# Substitutions in a minibinder against a Streptomyces carrier domain

The binder covered a largely helical, partly hydrophobic surface of a carrier domain-containing protein from Streptomyces. All structures and binding effects described here were inferred by computation, and none was observed experimentally.

Target sequence: MNEQESVAREMTAIWCEVLDLGADEMDPDESLFEVGGTSLQAVKLMTRIQEAFGVELELTVVFAEGSVARLTELVEADLLAELDALEPAEVERLLREEAQNG

Starting binder: SELEEARRAFERARRTLERIIEEADLSEEDKEELRDALENAVEAVREASPSFFNALKNFLQLVLEHIDVFSEEDQARINAAADAFAVYYALLRQ

In silico complex, binder last:
Amino acid sequence: MNEQESVAREMTAIWCEVLDLGADEMDPDESLFEVGGTSLQAVKLMTRIQEAFGVELELTVVFAEGSVARLTELVEADLLAELDALEPAEVERLLREEAQNG
Amino acid sequence: SELEEARRAFERARRTLERIIEEADLSEEDKEELRDALENAVEAVREASPSFFNALKNFLQLVLEHIDVFSEEDQARINAAADAFAVYYALLRQ
Repeated sequence: MNEQESVAREMTAIWCEVLDLGADEMDPDESLFEVGGTSLQAVKLMTRIQEAFGVELELTVVFAEGSVARLTELVEADLLAELDALEPAEVERLLREEAQNG
Repeated sequence: SELEEARRAFERARRTLERIIEEADLSEEDKEELRDALENAVEAVREASPSFFNALKNFLQLVLEHIDVFSEEDQARINAAADAFAVYYALLRQ
């Protein structure tokens, strides 16, 4: 199972758990706004996504645009951006700092 | 006007949240933390600050930490208030 399929599977699980849905009841293209989700549920989703993937999404994005499919894309994009942002020199610096603190 | 209606709804929502916090079965320390977070969100709306959604998130996270002290009716009021804040904020940003 590739990383894209793993994020989507885990995102589906988080979504259904927060909204108390069975997998049969979930439409991966419907946003939290479209399904009548609440602001508290949006924040709960953000918390669970941060815990699972280490990705911090904006509240307005989660509520207004956040479907399972869209949130999966955003997490995948952010994880890729985090890797790109770790330039070779920055990675070396972080490893050097870890050795000093460790 | 739409803006004035949204402002009134925002002010009613603010007062409702203040009452919900005051009446909650929480320590004074926890109530003060919620009040401070609510005040930050209120200020962010009034200033049309780009920090608004973070301030709202911080307030709602504290509510979630204490979710069991809030009735389902009060949770619905909290969600409706968050909507009223967001609507007024959005209109101020236009």

In the starting model, binder helix 3 lay across this surface, with L60, Q61, V63 and L64 around target L40 and V43, and F53, L56 and K57 toward the target stretch from M46 to T60. Helix 4 contributed N79, beside target T38 and L40.

## 1. F53Y/A86R

Under F53Y/A86R, the interface was predicted to become stronger than in the starting design. On helix 3, F53 had touched only target T60, whereas Y53 also reached L59 and F63. On helix 4, A86 had made no stable contact, but R86 lay against target F63. Both plausibly helped to bury this exposed aromatic ring, although their contributions were not separated. The design became the running best.

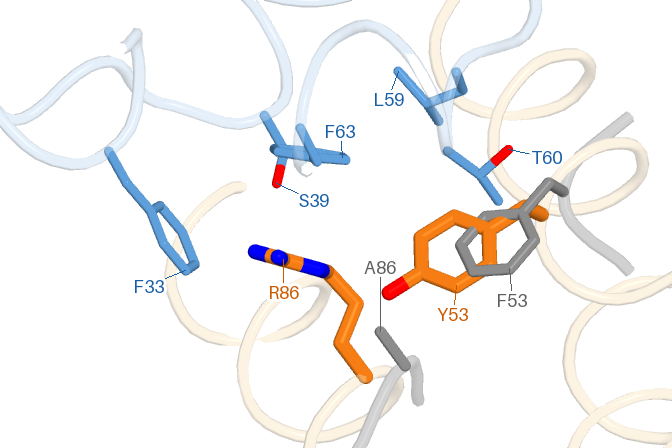
F53Y/A86R near target F33, S39, L59, T60 and F63, with old side chains gray, new ones orange and target residues blue. Only one of the repeated predictions is pictured each time, with dashes for its possible hydrogen bonds; only those that persist from model to model count as bonds in the text.

## 2. L56Y/D83E

L56Y/D83E made the binder a worse predicted partner for the target than the running best. Y56 kept the leucine's contact with target L59, added F63 and hydrogen-bonded to S39, while E83, like D83, only grazed S39. However, binder Y53 lost F63, suggesting that the new ring competed with its neighbor. Design 1 was retained.

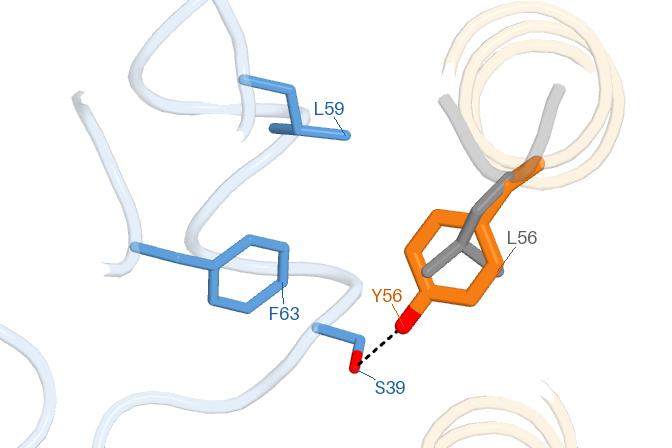
L56Y beside target S39, L59 and F63.

## 3. Q61M/N79G

For Q61M/N79G, predicted binding was weakened relative to the running best. M61 rested on target V43 as glutamine had. Glycine gave up N79's packing against target T38 and L40 and its hydrogen bond to the L40 backbone, and binder Y53 and L56 both left L59. New hydrogen bonds from binder D83 to target S39 apparently did not compensate, and the pair was dropped.

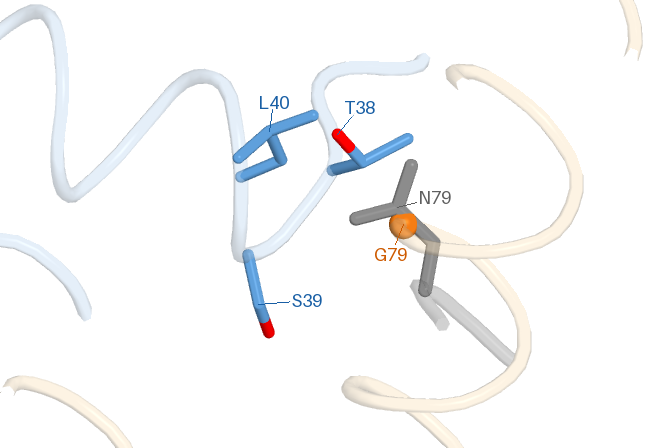
N79G beside target T38, S39 and L40.

## 4. N79L/D83T

Of the running best and the N79L/D83T variant, the former was predicted to bind far better. The variant could not be placed reliably on the target, so its contacts were unknown. D83 had been marginal, and a likelier cause was that leucine, although close to asparagine in size, cannot hydrogen-bond to the backbone of target L40.

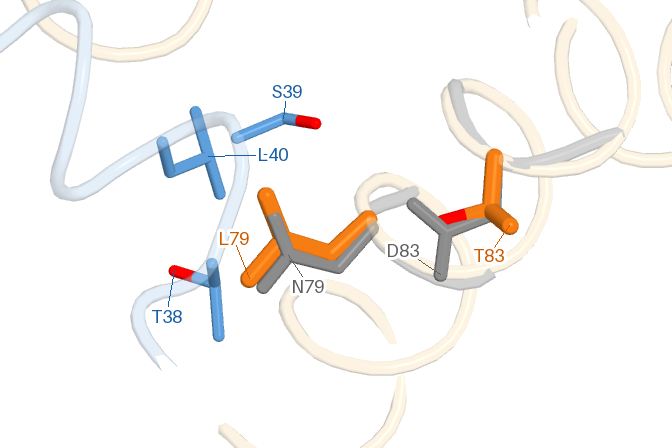
N79L/D83T laid onto the earlier design's pose, near target T38, S39 and L40.

## 5. L64A/R86I

Under L64A/R86I, the modelled interface became much weaker. L64 had covered target L40, V43 and K44, whereas alanine only brushed L40 and V43. I86 lacked the arginine's contact with target F63, and binder Y53 lost both L59 and F63. Binder Q75 settled against L40, but both ends of the interface had shed packing, and neither substitution was kept.

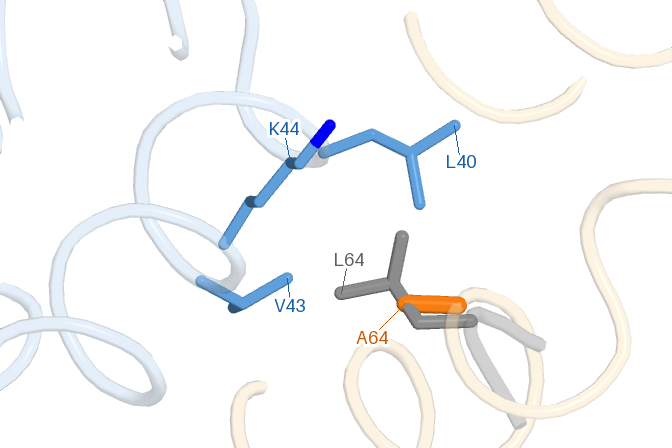
L64A facing target L40, V43 and K44.

## 6. L60W/N79Y

L60W/N79Y was predicted to make the binder bind much worse, and no dependable complex emerged. Binder L60 had sat centrally, against target S39, L40 and V43, with N79 nearby. Large rings at these close-fitting positions may have held the helices off the surface, and tyrosine also removed the amide that had bonded to the target backbone.

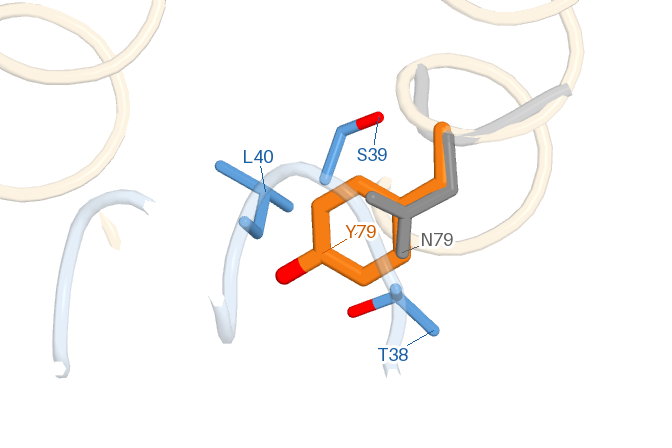
N79Y laid onto the earlier design's pose, near target T38, S39 and L40.

## 7. L64Y/N79R

With L64Y/N79R, predicted binding fell far below that of the running best, and the binder's position was uncertain. Both replaced residues had touched target L40. Tyrosine may have fitted the leucine's site poorly, and arginine, although a hydrogen-bond donor, was probably too long to reproduce the geometry of N79.

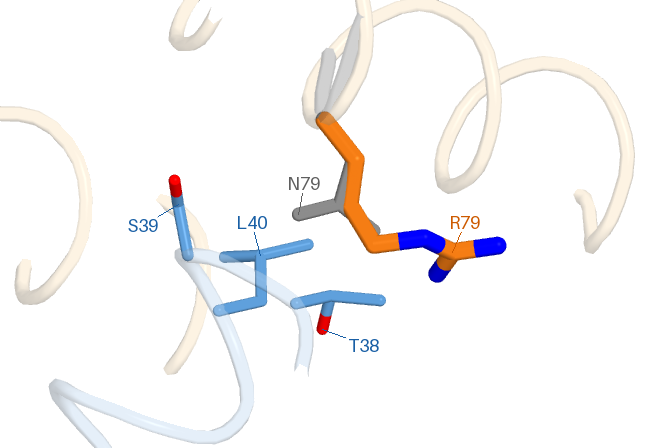
N79R laid onto the earlier design's pose, near target T38, S39 and L40.

## 8. Q61E/R86F

Between the running best and Q61E/R86F, the prediction favored the running best. E61 largely withdrew from target V43, as might be expected of a charge beside a nonpolar side chain. F86 met target L59 instead of F63, and binder Y53 lost both residues. An aromatic ring thus did not reproduce the arginine's arrangement.

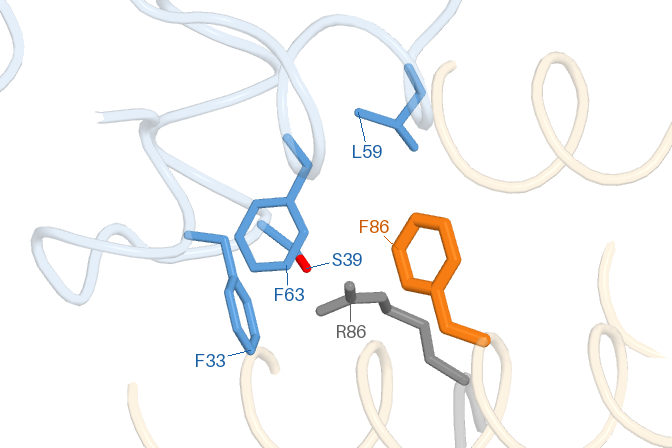
R86F among target F33, S39, L59 and F63.

## 9. L56F/R86Q

Under L56F/R86Q, the interface was expected to weaken. F56 made no lasting contact where leucine had touched target L59. Q86 hydrogen-bonded to target S39 but left F63, as did binder Y53. As in design 2, a polar bond to S39 did not appear to make up for lost packing.

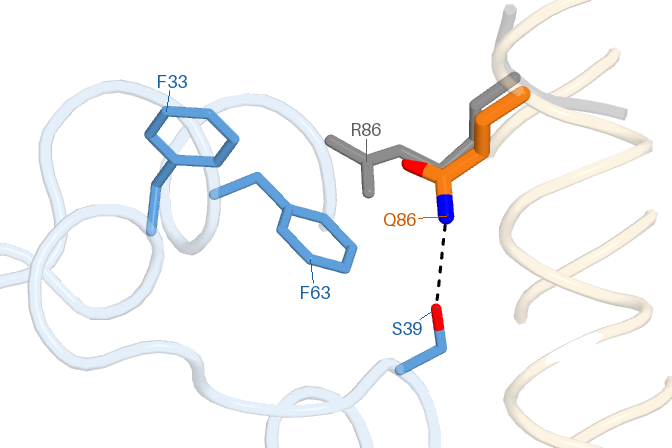
R86Q near target F33, S39 and F63.

## 10. L64A/A82L

L64A/A82L made predicted binding much worse. A64 retained no stable contact with target L40, V43 or K44, and L82, on helix 4, skimmed S39 just as alanine had. Binder I67 and Q75 came to rest on L40 without rescuing the design. This second large decline with L64A suggested that the leucine's bulk mattered.

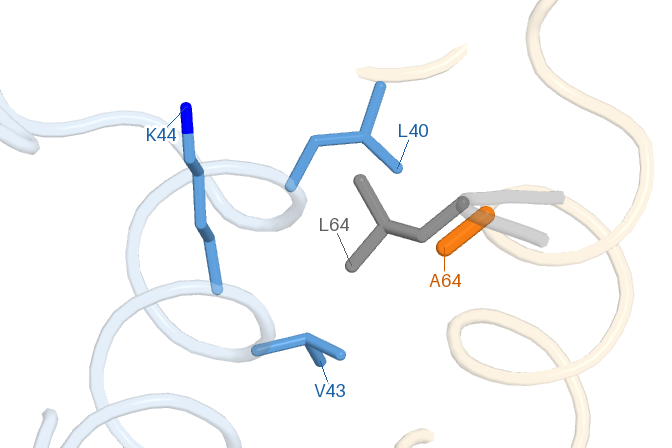
L64A beside target L40, V43 and K44.

## 11. I78F/A82E

For I78F/A82E, the computed binding was greatly weakened relative to the running best, with no trustworthy placement on the target. I78 and A82 had only lightly touched target L40 and S39, respectively. Their contacts did not explain so large an effect, although this face of helix 4 may have had little room for added bulk or charge.

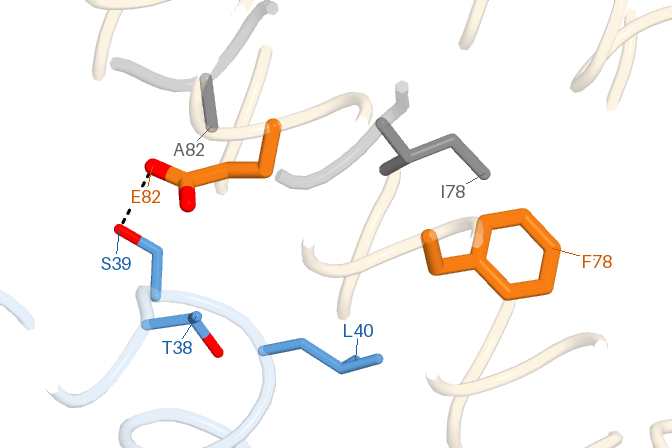
I78F/A82E near target T38, S39 and L40.

## 12. Q75M/D83Q

Of the running best and Q75M/D83Q, the running best was by far the better predicted binder. The variant had no well-defined binding position. Q75 and D83, both on helix 4, had been at the fringes of target L40 and S39, so the contacts left this result unexplained.

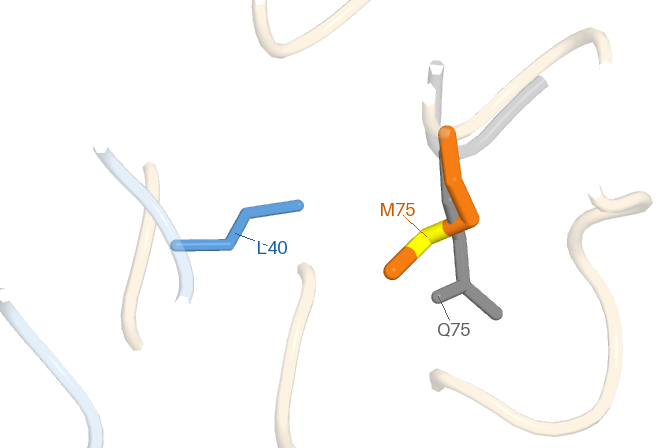
Q75M near target L40.

## 13. L64E/R86I

Under L64E/R86I, the predicted interface became weaker. E64 still lay against target V43 and K44 but lost L40, which binder I78 picked up. I86 again missed target F63, and binder Y53 again lost L59 and F63. The decline was smaller than in design 5, which differed only in having A64, perhaps because glutamate's methylene groups preserved some packing. Design 1 remained the running best.

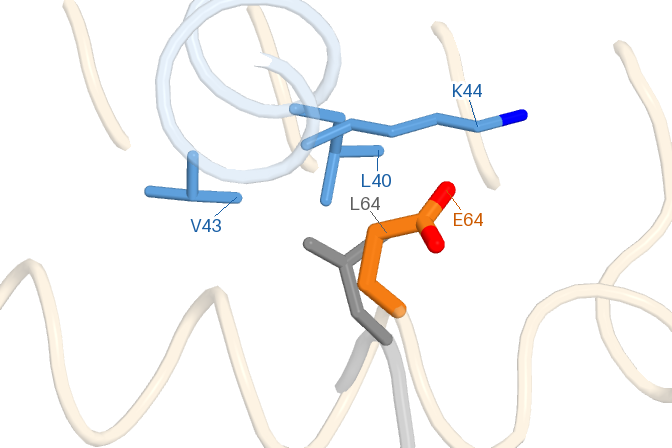
L64E against target L40, V43 and K44.

## 14. Q75E/A82E

Q75E/A82E was predicted to make the binder bind much worse. Yet both positions gained contact: E75 pressed against target L40, and E82 met and hydrogen-bonded to S39. The contacts alone did not account for the outcome, although partly burying carboxylates without charged partners could have been costly.

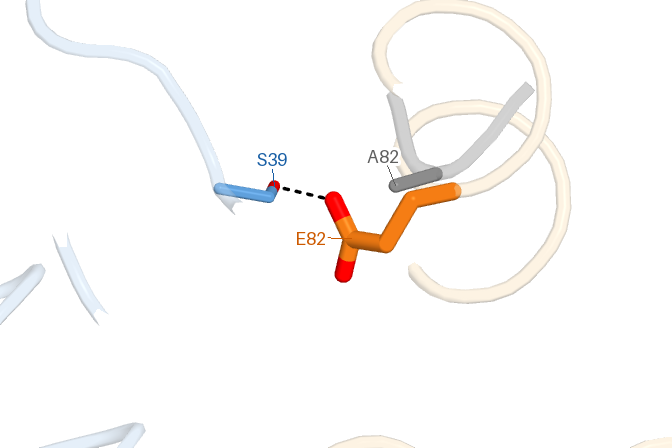
A82E beside target S39.

## 15. K57V/Q61L

For K57V/Q61L, predicted binding improved relative to the running best. K57 had lain on target M46 and formed a salt bridge with target E56, whereas V57 nestled against L59, T60 and F63. L61 kept target V43 and added L59. Binder Y53 and L56 released L59, while L56 gained F63 and I78 gained L40. Together, the aliphatic residues appeared to join the two hydrophobic patches, outweighing the lost ion pair. Both were carried forward in the new running best.

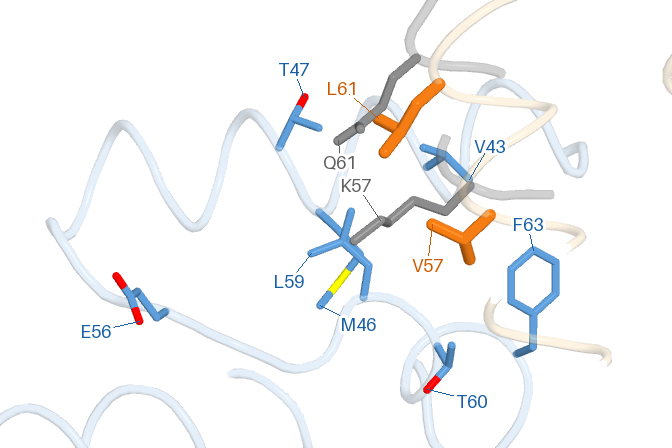
K57V/Q61L among target V43, M46, T47, E56, L59, T60 and F63.

## 16. N54S/V57R

Of the running best and N54S/V57R, the running best was the better predicted binder. S54, on helix 3, lost the asparagine's faint contact with target E58 and T60. R57 restored the earlier M46 contact and E56 salt bridge but abandoned target L59, T60 and F63. Binder Y53 and L56 returned to L59, and L61 left it. This reversal supported a preference for compact nonpolar packing at position 57, although N54S may have contributed. Design 15 was retained.

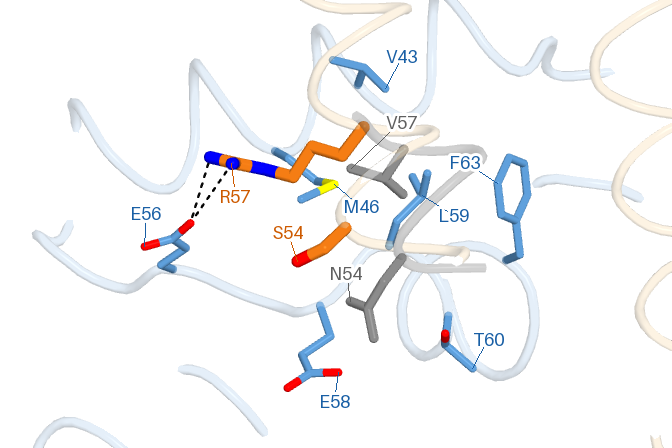
N54S/V57R near target V43, M46, E56, E58, L59, T60 and F63.

## 17. L56W/V63W

Under L56W/V63W, the interface was predicted to become far weaker, and no reliable bound arrangement was found. Binder L56 had rested on target F63, and binder V63 on target L40. Tryptophans on the contact face of helix 3 probably overfilled one or both sites, and the pair was discarded.

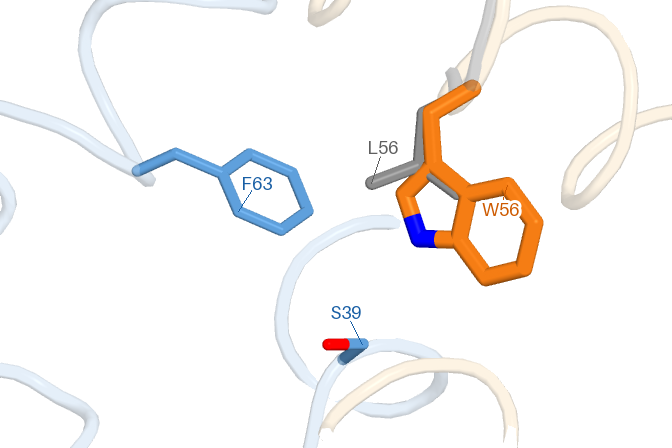
L56W near target S39 and F63.

## What the predictions favored

The best overall was design 15, carrying F53Y/K57V/Q61L/A86R. It was predicted to bind far better than the starting design, through a confidently modelled interface.

Final binder: SELEEARRAFERARRTLERIIEEADLSEEDKEELRDALENAVEAVREASPSFYNALVNFLLLVLEHIDVFSEEDQARINAAADAFRVYYALLRQ

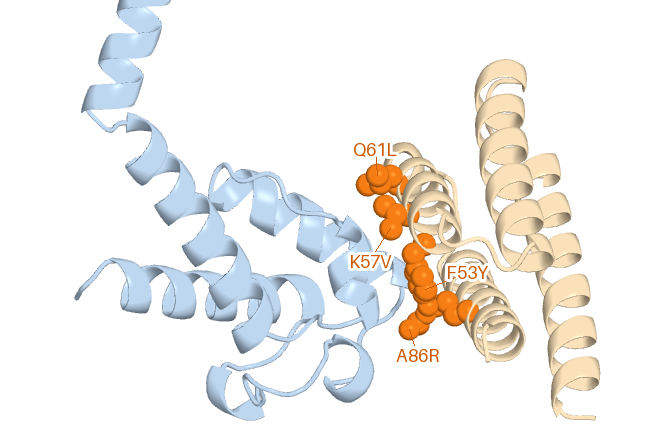
The final complex, with the target pale blue, the binder pale orange and side chains that differ from the start as orange spheres.

The predictions favored continuous nonpolar coverage of two target patches. Around target L40 and V43, binder L60, L61, V63, L64 and I78 supplied aliphatic packing, while the short amide of N79 bonded to the L40 backbone. Around target L59, T60 and F63, the favored set was an aromatic Y53, aliphatic L56, a compact V57 and the long R86, which also reached target F33 in the final model.

Designs fared worse when they replaced L64, N79 or R86, put aromatic rings at binder positions 56, 60, 63 or 78, or added glutamate near target S39, L40 or V43. Because substitutions came in pairs, these individual preferences remained inferences. Overall, the models favored well-fitted hydrophobic packing over extra hydrogen bonds to target S39 or a salt bridge to target E56.